The target is a colicin immunity domain-containing protein from Campylobacter concisus.

Target sequence: MSYNNFLELMNDFVNNKISADIYQTYFFKLLHDDNEFFDKYYDIMQDLFYDVEEYCSNKQLRNDGEIDEYELKNSTINTLKLIRIQE

Starting minibinder sequence: SKTEIELLVEDLLGNVATYAEAVAELKEAKEKGAPEKKVKIAQFEVNGYGSLISRYIREILYAASKTDDEDLKALGIATVEAVKARVAELNQ

In silico complex, binder last:
Amino acid sequence: MSYNNFLELMNDFVNNKISADIYQTYFFKLLHDDNEFFDKYYDIMQDLFYDVEEYCSNKQLRNDGEIDEYELKNSTINTLKLIRIQE
Amino acid sequence: SKTEIELLVEDLLGNVATYAEAVAELKEAKEKGAPEKKVKIAQFEVNGYGSLISRYIREILYAASKTDDEDLKALGIATVEAVKARVAELNQ
């Protein structure tokens, strides 16, 4: 599985087609491979980036300030909403 | 078939390789006076792969604490130590 579109990646996560671990991994890979979408919606994507960065799947290893998959999903839903408004 | 620790080690080393690329690209962007936004995005790439390295280190050390296989425990711990040294070197 691979992604070349941030909207596809975000929608698949929100629709439970991929895990939060897969989402985090491909989020950074896509930013590395093609940052045009990130550049276009920079302020919105910056806020999402910090949440993706703070995501930790393992409850036993999660530090203070880190977030779980439900918080990350809510952040991603909000991001999609904001992108729609800015269009 | 590979064990959990062996798979985590492979993923960690792969992410370290990409992290090194991102660090070099960030350094080049700064040296060439790239636009501020481009430098900030390159910094986000470094930070993102840094967070993956941190996640894999924690997962490896957790798995090492649970295994009875002394060779896998040693592999996990030695890999983490080597990666920490490599990351420190890249940030000089």

All structures and binding outcomes here are computed predictions, not measurements.

## Candidate 1: R58A

R58A, in the binder's second helix, ranks about level with the starting design, the initial reference. Arg58 forms a salt bridge with target Glu66 and a hydrogen bond to the backbone of target Leu61, whereas alanine only grazes Leu61. Hydrogen bonds are both gained and lost elsewhere, so the arginine's contacts may be dispensable or compensated. The swap is not kept.

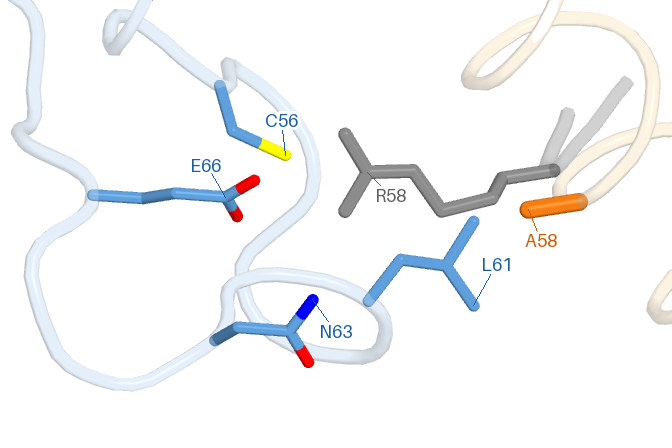
R58A near target Leu61 and Glu66, with the old side chain in gray, the new one in orange and target residues in blue. Here and below, any dashes link polar atoms that lie close in one sampled model; some don't hold up in repeat predictions, and the text doesn't count them.

## Candidate 2: G48W

Placing tryptophan midway along the second helix, G48W, brings a large predicted loss. Binder Gly48 lies just within reach of target Phe28 and Phe49, and the variant cannot be placed reliably on the target. A glycine facing a partner lets a helix approach closely, so there is probably no room for an indole ring.

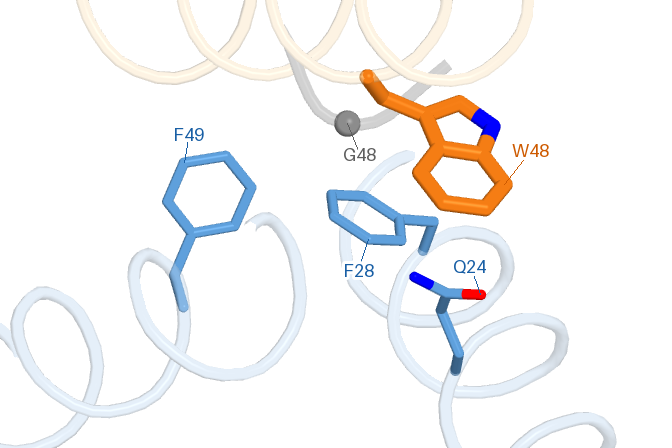
G48W beside target Gln24, Phe28 and Phe49.

## Candidate 3: G48I

G48I puts isoleucine at the same position and ranks far worse than the reference. Again the modeled complex is too uncertain to show what replaces glycine's light contact with target Phe28 and Phe49. Isoleucine is smaller than tryptophan, but it branches close to the backbone, where space appears to be tight.

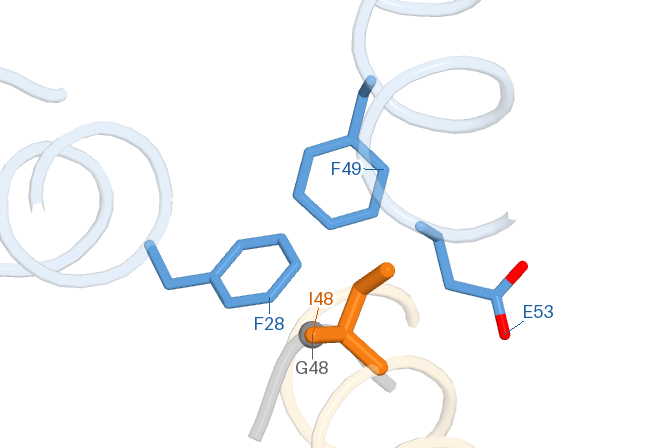
G48I with target Phe28, Phe49 and Glu53.

## Candidate 4: L52Y

One helical turn along, L52Y leaves predicted affinity essentially unchanged. Like leucine, the tyrosine rests against target Gln24 and Phe28, and it adds hydrogen bonding to the side chain and backbone of target Thr25. Contacts shift elsewhere too, including loss of the salt bridge between binder Arg55 and target Asp21. The gains and losses may cancel, and Leu52 stays.

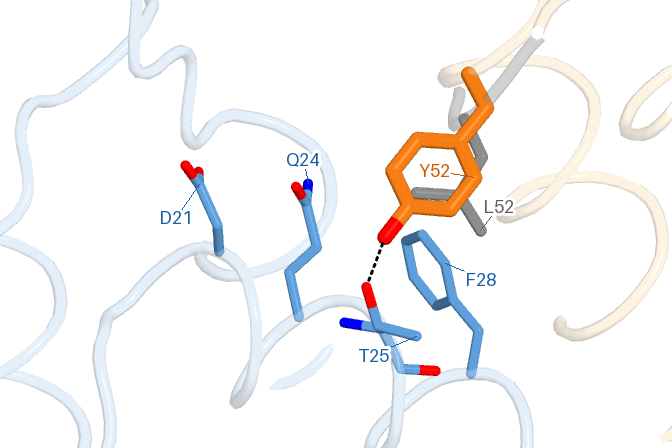
L52Y among target Asp21, Gln24, Thr25 and Phe28.

## Candidate 5: S51Y

The neighboring swap S51Y is expected to reduce affinity. Serine only brushes target Gln24, Phe28 and Glu53. Tyrosine lies against target Glu53 and Glu66 and hydrogen-bonds to Glu66 and the backbone of target Tyr55, while binder Asn47 loses its packing against target Phe49. The richer contacts do not explain the loss, though shielding acidic groups from water could cost more than the new bonds return.

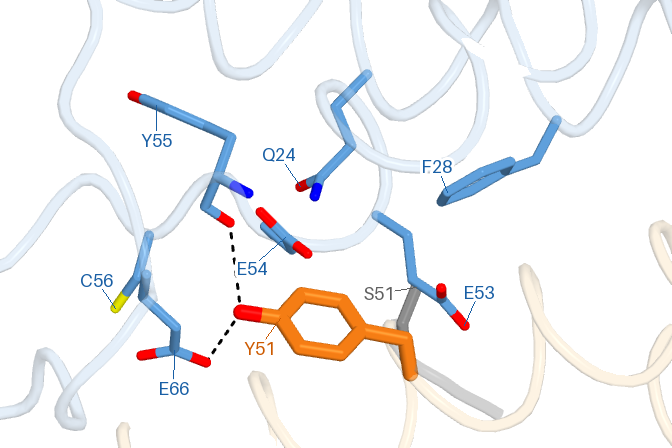
S51Y with target Gln24, Phe28, Glu53, Tyr55 and Glu66.

## Candidate 6: R55E

Reversing a charge on the second helix with R55E ranks far worse. Binder Arg55 pairs with target Asp21 in a salt bridge and hydrogen-bonds to target Gln24. With glutamate, no dependable binding arrangement emerges. Repulsion is a plausible cause, since the swap would put a negative charge near the target's aspartate.

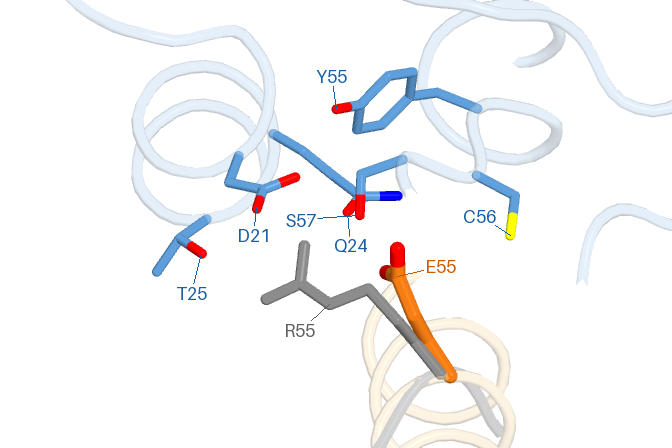
R55E, overlaid on the reference pose, near target Asp21 and Gln24.

## Candidate 7: K37R

K37R, near the start of the second helix, gives a large predicted gain. Lysine and arginine make the same kinds of contact: a salt bridge to target Asp39, a hydrogen bond to its backbone, and packing against target Asp39 and Tyr42. Elsewhere, binder Glu59 settles against target Leu61, while binder Ile41 loses its packing with target Asn35 and binder Glu45 its hydrogen bond to target His32.

These changes do not readily account for the size of the gain. Arginine's longer reach and flat guanidinium group may serve the same partners with better geometry. This candidate becomes the reference.

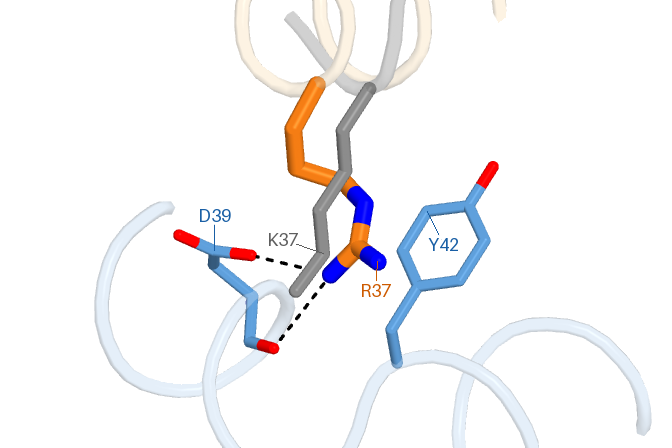
K37R beside target Asp39 and Tyr42.

## Candidate 8: N47H

With N47H, in the middle of the second helix, affinity is expected to fall sharply. In the new reference, Asn47 hardly meets target Phe49 and Glu53. Histidine leans against Glu53 and hydrogen-bonds to it, and binder Thr18 and Glu21 pick up contacts with target His32. Nothing in these added contacts explains the loss, a reminder that a busier interface need not rank better.

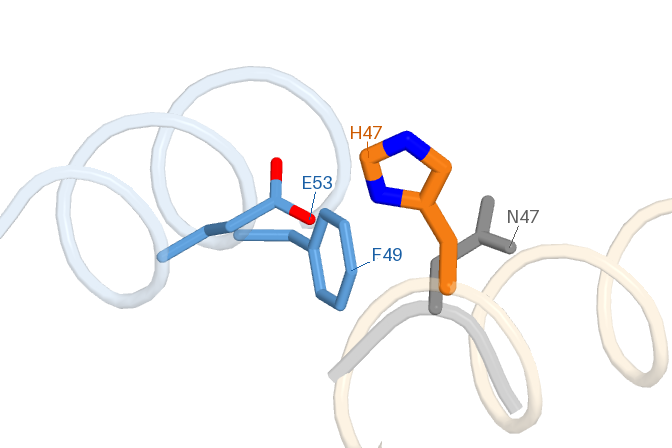
N47H near target Phe49 and Glu53.

## Candidate 9: R58W

R58W, toward the far end of the second helix, ranks far below the reference. Arginine's salt bridge to target Glu66 and hydrogen bond to the backbone of target Leu61 give way to a glancing contact with Leu61, and binder Glu59 no longer rests on that leucine. Alanine gave up the same bonds without penalty, albeit before K37R, so tryptophan's bulk is a likelier cause than the missing charge.

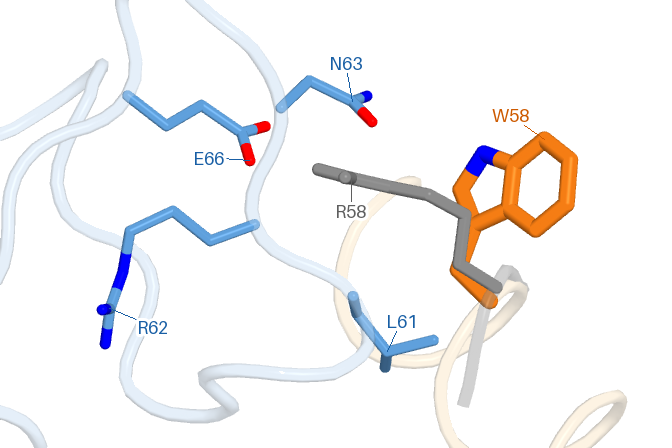
R58W with target Leu61, Arg62, Asn63 and Glu66.

## Candidate 10: N47L

Exchanging an amide for a similarly sized hydrocarbon, N47L, produces a predicted loss. Leucine sits against target Phe49, which asparagine only skims. However, binder Ile41 loses its packing with target Phe38 and binder Arg55 its salt bridge to target Asp21, even as binder Glu45 gains hydrogen bonds. Both replacements for Asn47 engage the target more and rank worse, suggesting that closer contact here disturbs how the helix sits.

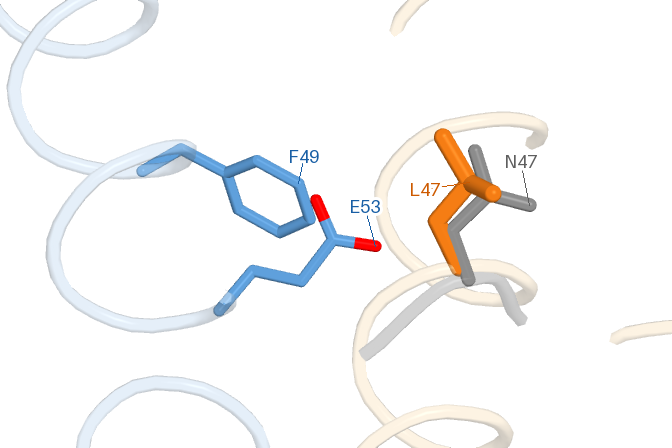
N47L beside target Phe49 and Glu53.

## Candidate 11: E45V

E45V, also on the second helix, is expected to enhance affinity. In the reference, Glu45 lies against target Leu31 with no salt bridge to the target. Valine contacts both target Leu31 and His32, while binder Glu25 gains packing with His32 and binder Ile41 with target Asn35. A compact nonpolar side chain probably suits this patch better than a carboxylate, which is costly to take out of water. The reference now carries K37R and E45V.

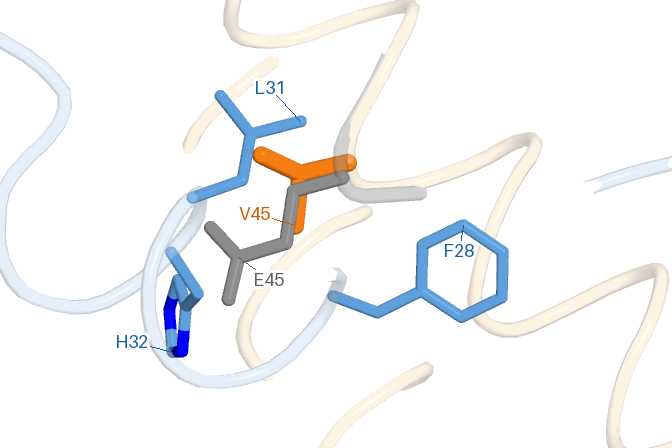
E45V with target Phe28, Leu31 and His32.

## Candidate 12: Y49M

A turn further along, Y49M ranks worse than the updated reference. Tyr49 lies against target Phe28 and hydrogen-bonds to the backbone of target Lys29. Methionine keeps the Phe28 contact but lacks the hydroxyl for that bond, and the binder's first helix rearranges its contacts with target His32. The rigid ring and its polar tip may both contribute, so Tyr49 is retained.

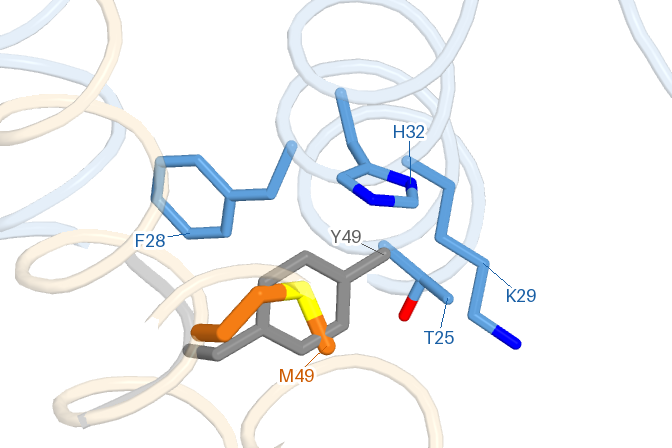
Y49M among target Thr25, Phe28, Lys29 and His32.

## Candidate 13: F44D

F44D replaces an aromatic ring on the second helix with a short acid, and the ranking scarcely moves. Phe44 nestles among target Phe38, Tyr42, Gln46, Phe49 and Tyr50. Aspartate keeps contact with Phe49 and hydrogen-bonds to Tyr42 and Gln46. Those bonds may make up for the lost packing, as this largely aromatic patch also offers polar groups. The reference is unchanged.

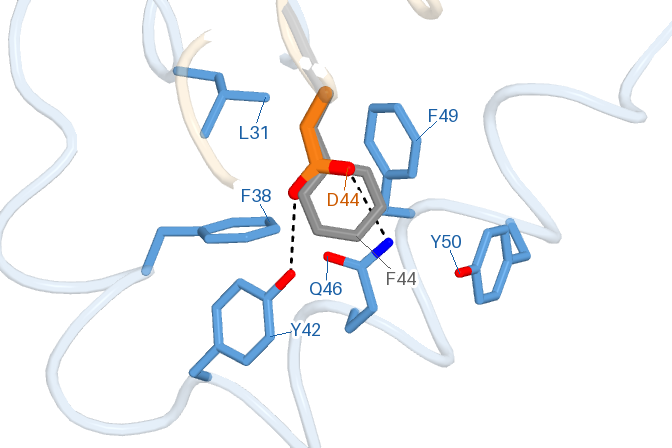
F44D with target Phe38, Tyr42, Gln46, Phe49 and Tyr50.

## Candidate 14: G48F

A large predicted loss follows G48F, in the middle of the second helix. Where glycine lightly touches target Phe28 and Phe49, phenylalanine presses against target Gln24, Phe28 and Glu53. Binder Tyr49 loses its bond to the backbone of target Lys29, binder Leu52 and Arg55 lose their hold on target Gln24, and Arg55 turns to target Glu53 and Glu66. Together with the tryptophan and isoleucine results, this suggests that bulk at position 48 pushes the helix out of place.

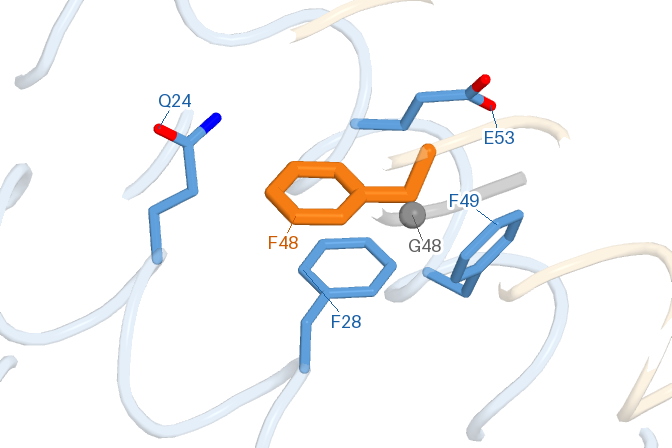
G48F among target Gln24, Phe28, Phe49 and Glu53.

## Candidate 15: F44L

F44L makes no appreciable difference to predicted affinity. Leucine keeps phenylalanine's packing with target Phe38 and Phe49 but gives up that with target Tyr42, Gln46 and Tyr50. Since aspartate is also tolerated, the ring seems less important than its broad contacts imply. The reference keeps Phe44.

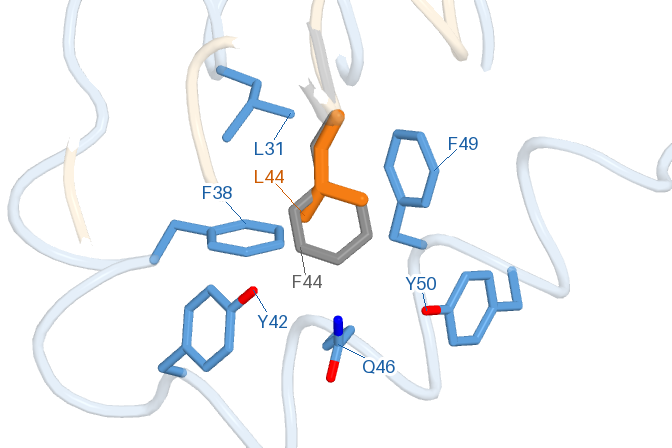
F44L near target Phe38, Tyr42, Gln46, Phe49 and Tyr50.

## Candidate 16: R37Y

Back at the start of the second helix, R37Y ranks worse. Tyrosine still touches target Asp39, but arginine's salt bridge and backbone hydrogen bond to it disappear. Neither binder position 37 nor binder Ile41 now lies against target Tyr42. The site appears to prefer a long, positively charged side chain, although the gap between lysine and arginine suggests that shape matters too.

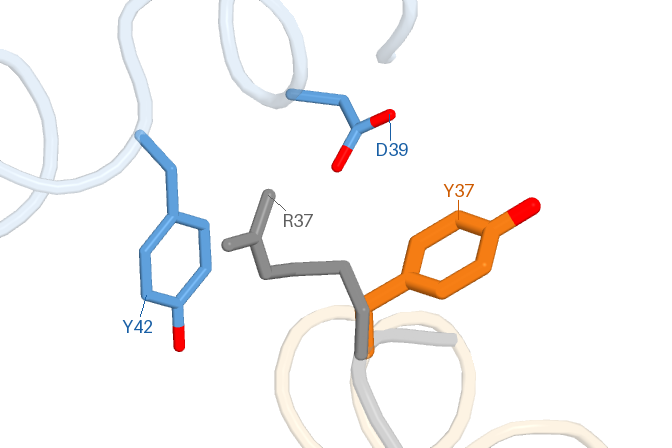
R37Y with target Asp39 and Tyr42.

## Candidate 17: E21S

On the binder's first helix, E21S ranks about the same as the reference. Glu21 makes only marginal contact with target His32, and serine has no persistent contact with the target. This peripheral position probably contributes little with either residue, and the swap is not carried forward.

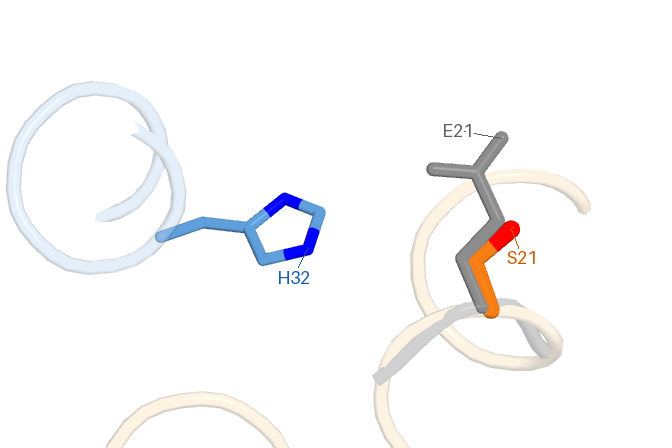
E21S near target His32.

## The final design and what the target favors

The best design overall is candidate 11, which combines K37R and E45V. It ranks far better than the starting design, and its interface is predicted with confidence.

Final sequence: SKTEIELLVEDLLGNVATYAEAVAELKEAKEKGAPERKVKIAQFVVNGYGSLISRYIREILYAASKTDDEDLKALGIATVEAVKARVAELNQ

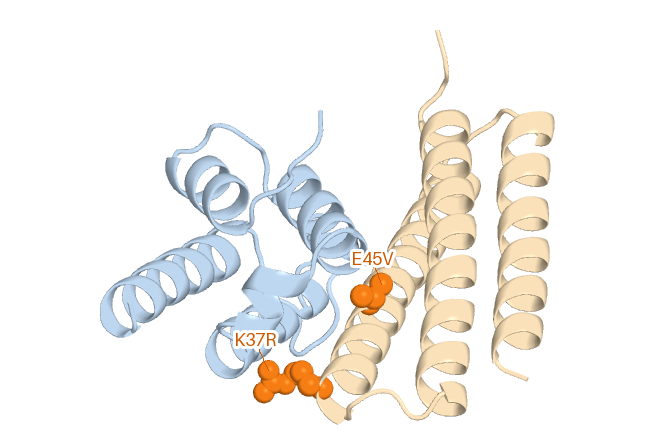
The whole final complex, with the target in pale blue, the binder in pale orange and the side chains changed by K37R and E45V as orange spheres.

The predictions favor a binder whose second helix carries most of the interface, with a largely nonpolar center flanked by positive charges. At one end, they prefer arginine at binder position 37 to lysine or tyrosine, facing target Asp39 and Tyr42. In the center, they favor a compact hydrophobic residue such as Val45 against target Leu31 and His32, Tyr49 against target Phe28 and Lys29, and Gly48 where the helix passes target Phe28 and Phe49. Further along, they favor keeping Arg55 near target Asp21 and Gln24.

Other binder positions are more forgiving: 44 accepts leucine or aspartate, 52 tyrosine, 58 alanine and 21 serine, each without a predicted gain. Binder Glu25, Ile41, Glu59 and Tyr62 also contact the target, but their preferences are untested. The predictions argue against bulk at binder position 48, a negative charge at 55, tryptophan at 58, and larger or more hydrophobic replacements for the small, polar Asn47 and Ser51, even when those replacements add contacts.